# Side-chain choices for a nanobody against a plasmid stabilization protein

The largely helical site on this plasmid stabilization protein from Campylobacterales poses a problem of mixed chemistry. Methionine, leucine and phenylalanine lie among acidic and other polar side chains, so a binder has to cover greasy surface while accommodating groups that are costly to take out of water. All structures and outcomes described here were computed, and none was measured.

Target sequence: MQIVRSRGYLLDLQEIMEYIAKDSLEQAFKFEMDLDSKINKLDYMPYKCRKSIYFDDKNIRDLIFKGYVVTYRIESDKIMVIAIIKYRNYREES

Starting nanobody: EVQLVESGGGVVQPGGSLRLSCAASGFTFSNSYMYWYRQAAGIERELIAFISSLGIILYVDSVKGRFTISRDNSENTMYLQMNSLRAEDTGLYYCAAAVKQSGSGKYETYWGQGTLVTVSS

This is the structural model for those sequences.
């Protein structure tokens, strides 16, 4: 199963990494490396992460990572990584 | 087996330009995270530019707007275009790569030998 990162995700990630880089470039690139390792394992058990609170669709899931939420969609031949946002902006409520 | 070979260093006047290259072999270049570091005499090696496997680019403030990092995955080569060079840019420039090991899945960092940049009037 192929993992595809949307343009929106890449723009979100760039913004987050620029924020981290204000403190340390090393921490920023380590953040991406660790995050990519988690995302690249999603094809193993795509439904293990929680159902997304943003969409009424069981194929859209949220991966929690270091205070951020990565939203992805499970499709027949691929996993589409849609967005990454700060966890405190994430709502678990109905 | 992993090799990184820098080239393009030299002597230039202040305000001049140089383009550094880092030729890579022995690993899947398109999956690697690539870095430029520099080291001036008596100072620890500093990270100055980063380009991820996804194409995300970061710079340290002292080079932002003057230096441009890029990669060409078809040539297994990373570049650093250095414009508006200053005396404080003098130093040994290293490329580095973070490469995922097939067995452990962990990233290991590999270094080139460096190429010397001298900015002098």
């Amino acid at each position: 199963m192929q993992i595809v990162r949307s343009r929106g995700y890449l723009l979100d990630l760039q913004e987050i990494m620029e924020y981290i880089a204000k403190d340390s470039l090393e921490q920023a690139f380590k953040f991406e490396m660790d995050l990519d390792s988690k995302i690249n394992k999603l094809d193993y058990m795509p439904y293990k992460c929680r159902k997304s609170i943003y969409f009424d669709d069981k194929n859209i899931r949220d991966l929690i990572f270091k205070g951020y939420v990565v939203t992805y969609r499970i499709e027949s031949d691929k996993i589409m990584v849609i967005a990454i946002i700060k966890y405190r902006n994430y709502r678990e409520e109905s | 087996e992993v090799q990184l070979v820098e080239s393009g260093g030299g002597v230039v006047q202040p305000g001049g330009s140089l383009r550094l290259s880092c030729a890579a072999s022995g690993f899947t270049f398109s999956n690697s995270y690539m870095y430029w570091y520099r080291q001036a005499a008596g100072i620890e090696r500093e990270l100055i530019a980063f380009i991820s496997s996804l194409g995300i680019i970061l710079y340290v403030d002292s080079v932002k707007g003057r230096f441009t990092i890029s990669r060409d995955n078809s040539e297994n080569t990373m570049y650093l275009q250095m414009n508006s060079l200053r005396a404080e840019d003098t130093g040994l420039y290293y490329c580095a790569a973070a490469v995922k090991q097939s067995g452990s899945g962990k990233y290991e960092t590999y270094w080139g030998q460096g190429t010397l940049v001298t900015v002098s009037s």

Residues are numbered sequentially along each chain, without an antibody numbering scheme. Each variant was made from the best design so far, called the reference, and compared with it. Replacements were always in the nanobody, whose binding loops are CDR1, CDR2 and CDR3.

Variant 1. Y35M and S52Y changed a CDR1 tyrosine that lay against target F29 and a CDR2 serine that hydrogen-bonded to target E32. The pair ranked lower than the starting design. No reliable binding arrangement emerged, so the cause could have been the lost ring, the added bulk at position 52, or both.

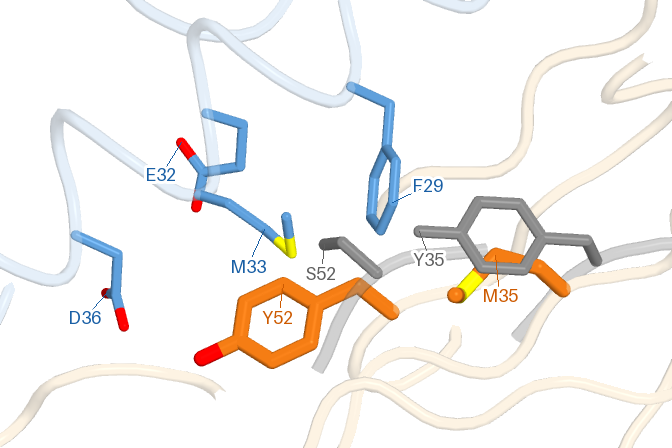
Y35M and S52Y near target F29, E32, M33 and D36, with old side chains in gray, new ones in orange and target residues in blue. Throughout, dashed lines are the polar contacts of just the one model drawn; the text goes by what most predictions agree on, which may be fewer bonds.

Variant 2. S52K alone exchanged the serine bonded to target E32 for lysine. The predicted loss was large, and the complex could not be modelled with confidence. Although lysine complements glutamate in charge, it was probably too long for a place occupied by a small hydroxyl side chain.

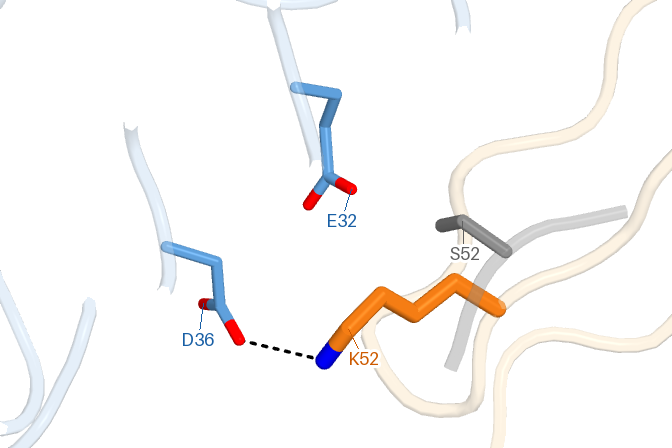
S52K beside target E32 and D36.

Variant 3. Y107H put histidine in place of a CDR3 tyrosine resting on target M33. The ranking hardly moved, and tyrosine was retained. Histidine also reached M33, suggesting that a smaller ring could serve here.

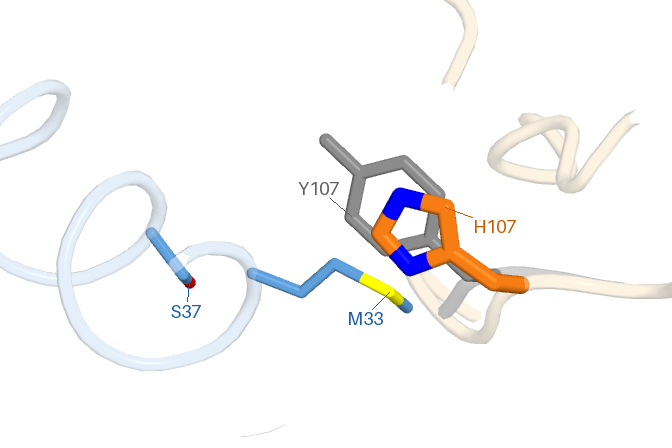
Y107H with target M33 and S37.

Variant 4. L58Y replaced the CDR2 leucine nestled among target M17, E18, A21 and L25. This variant ranked far lower. Its placement on the target was uncertain, but a long, rigid ring plausibly fitted poorly where the leucine had been.

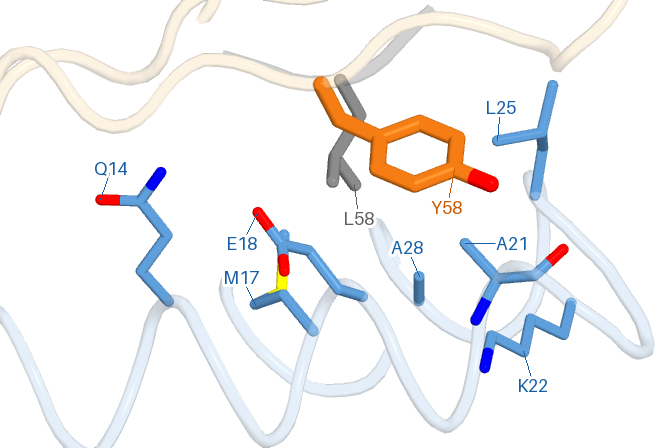
L58Y among target residues including M17, E18, A21 and L25.

Variant 5. S52K, S53R and L58V came together in CDR2. S52 had bonded to target E32, S53 had grazed D36, and L58 had covered the patch around M17 and A21. A large predicted loss followed, with no dependable model of the complex. S52K had been damaging by itself, so little could be inferred about its companions.

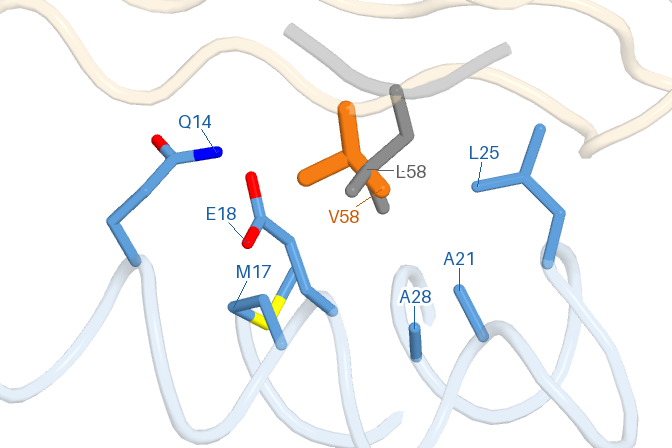
L58V near target M17, E18, A21 and L25.

Variant 6. I56M, L58F and Y59T also altered CDR2. I56 had lain against target L13, Q14, M17 and E32, L58 against the neighboring patch, and Y59 only lightly against L25. The combination ranked far lower and gave no trustworthy contacts. A ring at position 58 may again have been a poor fit, though its effect was not isolated.

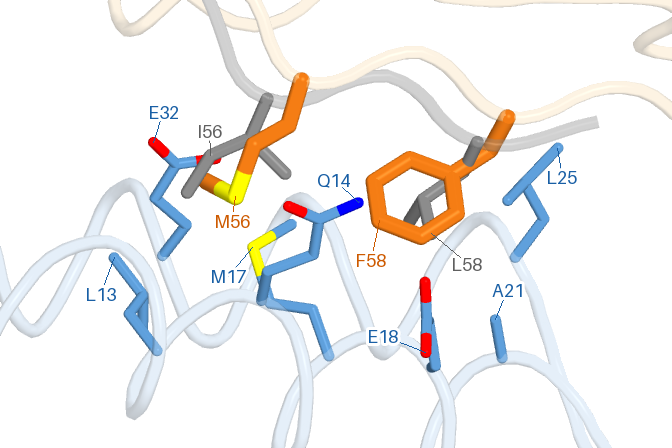
L58F and I56M with target residues including L13, M17 and L25.

Variant 7. I57P and Y59E changed a CDR2 residue whose backbone hydrogen-bonded to target Q14, along with the tyrosine skimming target L25. The result was a predicted loss, with the binding geometry unresolved. Proline restricts the backbone and lacks an amide hydrogen, which could have disrupted the Q14 bond, while glutamate added negative charge near an already acidic site.

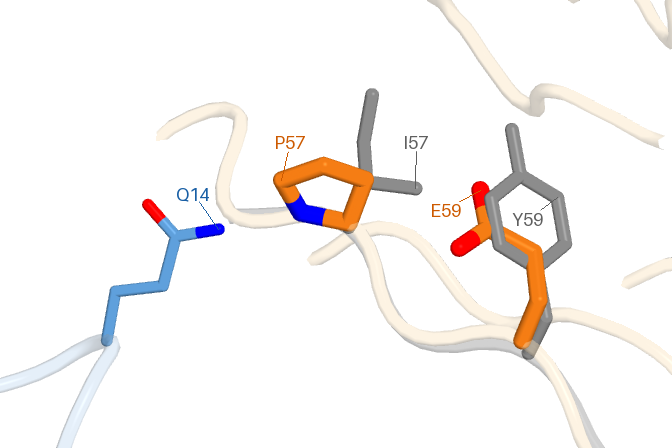
I57P and Y59E with target Q14.

Variant 8. N31T swapped a CDR1 asparagine that had no persistent contact with the target. It ranked about level with the reference and was not kept. Threonine made no lasting contact either, which probably explains the indifference.

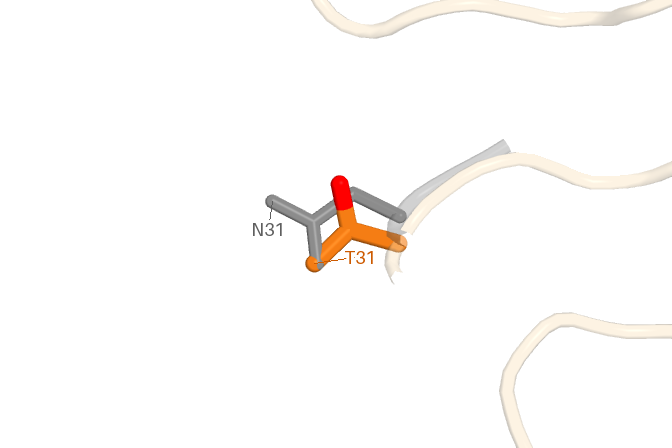
N31T, with no target residue close enough to draw.

Variant 9. Y35F removed the hydroxyl from the CDR1 ring lying against target F29. This brought a large predicted gain, and the variant became the reference. F35 met the same partner, so the contacts alone did not explain the gain. One plausible reading is that tyrosine had held a polar group in greasy surroundings, whereas phenylalanine kept the aromatic packing without that cost.

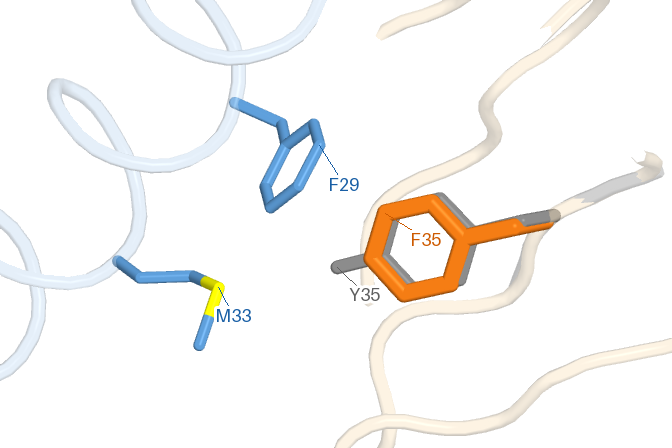
Y35F beside target F29 and M33.

Variant 10. S52H and I56Q replaced the serine bonded to target E32 and the isoleucine touching target L13, Q14, M17 and E32. Together they ranked far lower than the new reference. H52 only brushed E32, and Q56 kept the isoleucine's partners except E32. Binder Y33 switched its hydrogen bond from target D36 to E32, and binder L54 lost target L10. The larger residue at position 52 may have unsettled this polar network, though Q56 could have contributed.

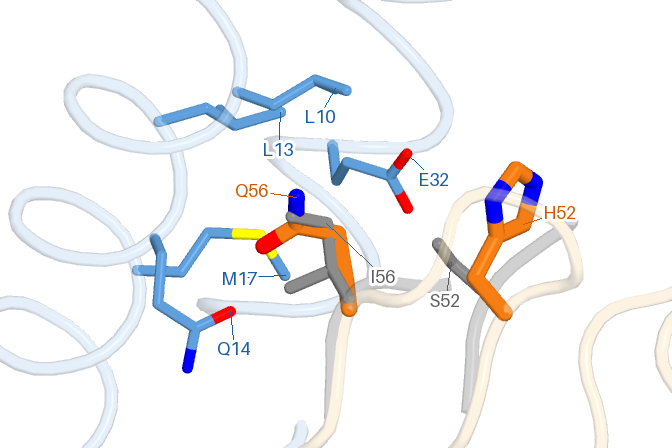
I56Q and S52H with target L10, L13, Q14, M17 and E32.

Variant 11. S53P and Y59R changed CDR2 residues on the fringe of the interface, in faint contact with target D36 and L25 respectively. The variant ranked higher, and both replacements were carried forward. P53 had no steady partner and R59 remained marginal, while packing against target L25 passed from binder L58 to framework residue V60. Proline may have steadied the loop, or arginine may have suited the acidic surface.

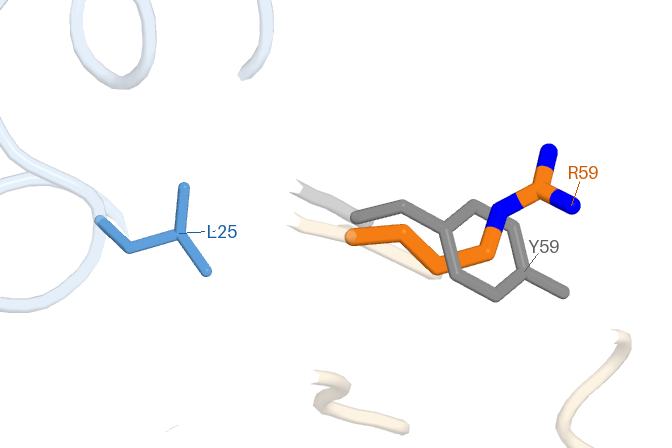
Y59R near target L25.

Variant 12. N31T and P53Q altered two residues that lacked stable target contacts. The outcome was a predicted loss, even though Q53 formed a hydrogen bond to target D36. T31 still had no steady partner and had been neutral earlier, which pointed to position 53. Proline's influence on loop shape was perhaps worth more than the new bond.

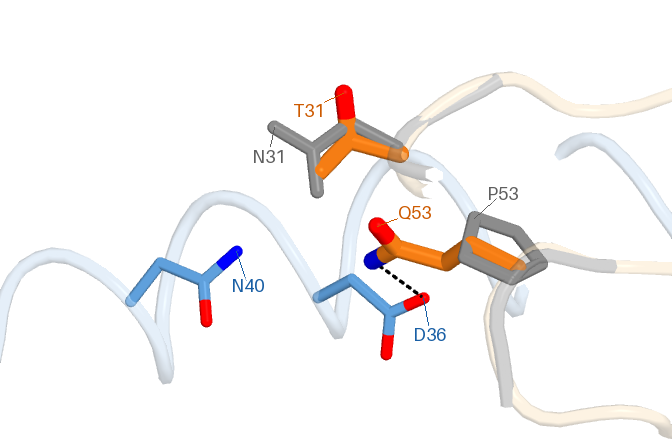
P53Q and N31T with target D36 and N40.

Variant 13. Y33I and L58K replaced a CDR1 tyrosine that touched target E32 and M33 and hydrogen-bonded to D36, and the leucine then contacting target M17, E18, A21 and A28. The design ranked far lower and could not be placed reliably. Losing the tyrosine's ring and hydroxyl and putting a charge on a mostly nonpolar patch were both plausible costs.

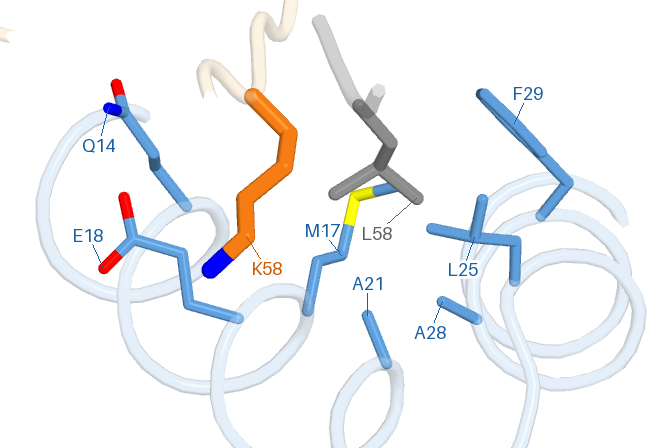
L58K among target residues including M17, E18, A21 and A28.

Variant 14. F50R substituted arginine for the CDR2 phenylalanine seated against target M17 and F29. A large predicted loss resulted. R50 still touched F29 and formed a salt bridge with target E32, and binder L58 gained contact with F29. However, position 50 lost M17, and binder Y33 lost its bond to target D36. The charge pair apparently could not repay the disruption of the hydrophobic center.

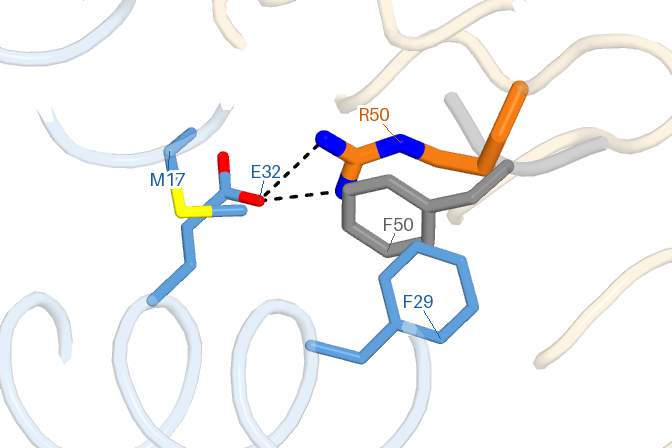
F50R with target M17, F29 and E32.

Variant 15. F35Y returned the hydroxyl to the ring against target F29. It ranked lower, so phenylalanine stayed. The F29 contact persisted, and the result agreed with variant 9 in suggesting that the hydroxyl itself was unwelcome.

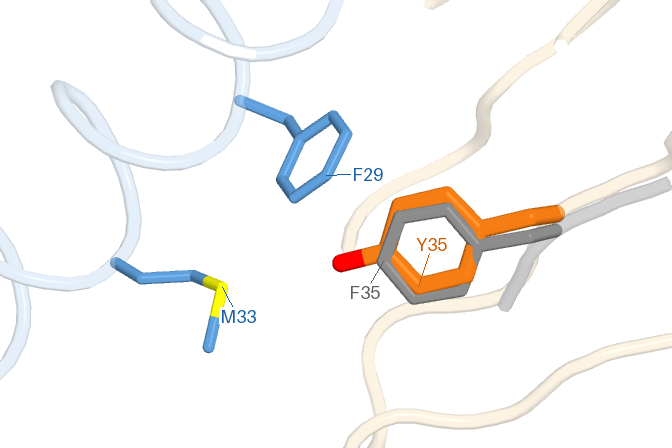
F35Y beside target F29 and M33.

Variant 16. L54H, I56N and R59Y were combined in CDR2. L54 had rested on target R5 and L10, I56 on L13, Q14, M17 and E32, and R59 had just reached L25. A predicted gain made this the reference. H54 kept the R5 contact and hydrogen-bonded to target D36. N56 lay against L13 and M17 while hydrogen-bonding to Q14 and the backbone of L10. Y59 stayed peripheral, and binder L58 traded target A21 for L25 and F29. The new hydrogen bonds offer a likely explanation, although no replacement was tested alone.

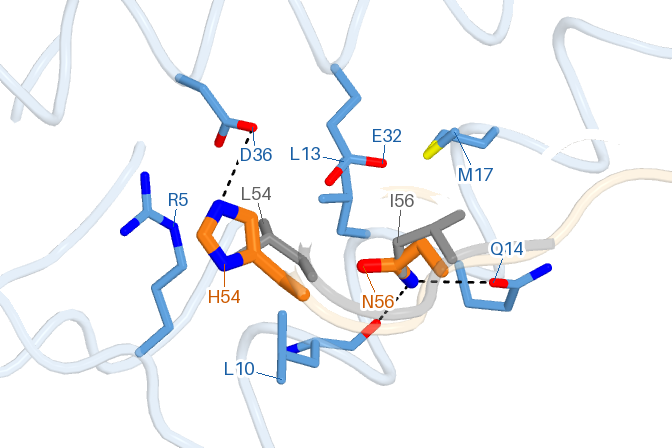
I56N and L54H with target residues including R5, L10, Q14 and D36.

Variant 17. F35Y, H54F and Y107W changed three rings: F35 against target F29, H54 against R5 and bonded to D36, and Y107 against M33. The variant ranked far lower. Y35 and W107 kept those partners, F54 touched R5 and D36 without the hydrogen bond, and binder L58 lost F29. The hydroxyl at position 35 probably hurt again, and the missing bond may have added to the loss. Tryptophan's share was unclear.

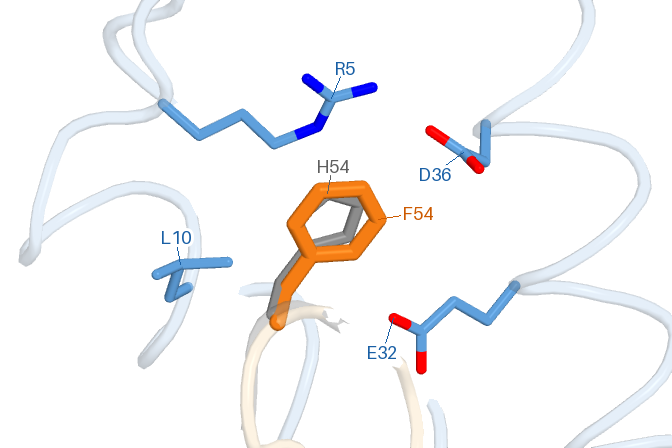
H54F with target R5, L10, E32 and D36.

The best design overall was variant 16, which differed from the start by Y35F, S53P, L54H and I56N. It ranked far higher than the starting nanobody, and its interface was predicted with confidence.

Final nanobody: EVQLVESGGGVVQPGGSLRLSCAASGFTFSNSYMFWYRQAAGIERELIAFISPHGNILYVDSVKGRFTISRDNSENTMYLQMNSLRAEDTGLYYCAAAVKQSGSGKYETYWGQGTLVTVSS

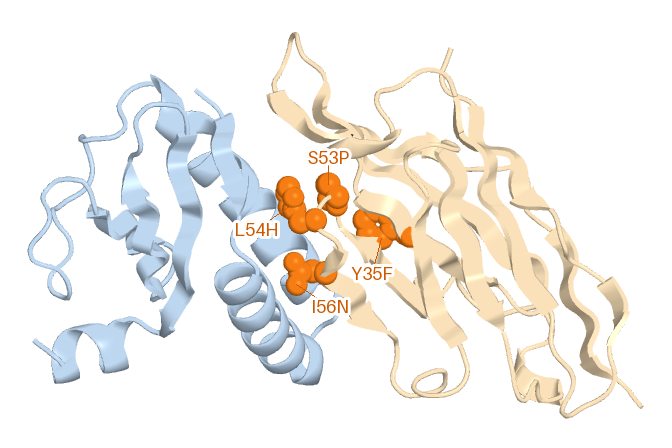
The whole final complex, with the target in pale blue, the binder in pale orange and side chains that differ from the start as orange spheres.

The predictions favored a hydrophobic center on the binder: F35 and F50 against target F29, F50 and L58 against M17, and framework L47 and V60 against L25. The clearest single preference was for phenylalanine over tyrosine at position 35. At position 107, either tyrosine or histidine served against target M33.

Around that center, they favored well-placed hydrogen bonds, from binder S52 to target E32, from Y33 and H54 to target D36, and from N56 and the I57 backbone to target Q14. Binder K100 also bonded to target S37 in the final model, but was never varied. Support for H54, N56 and the possibly loop-shaping P53 came only from combined replacements.

The choices to avoid, by these predictions, were a hydroxyl on the ring at 35, arginine at 50, large side chains at 52, an aromatic ring at 58 and, less certainly, proline at 57. A new salt bridge or hydrogen bond was not enough by itself, and polar contacts appeared most useful when the hydrophobic packing stayed intact.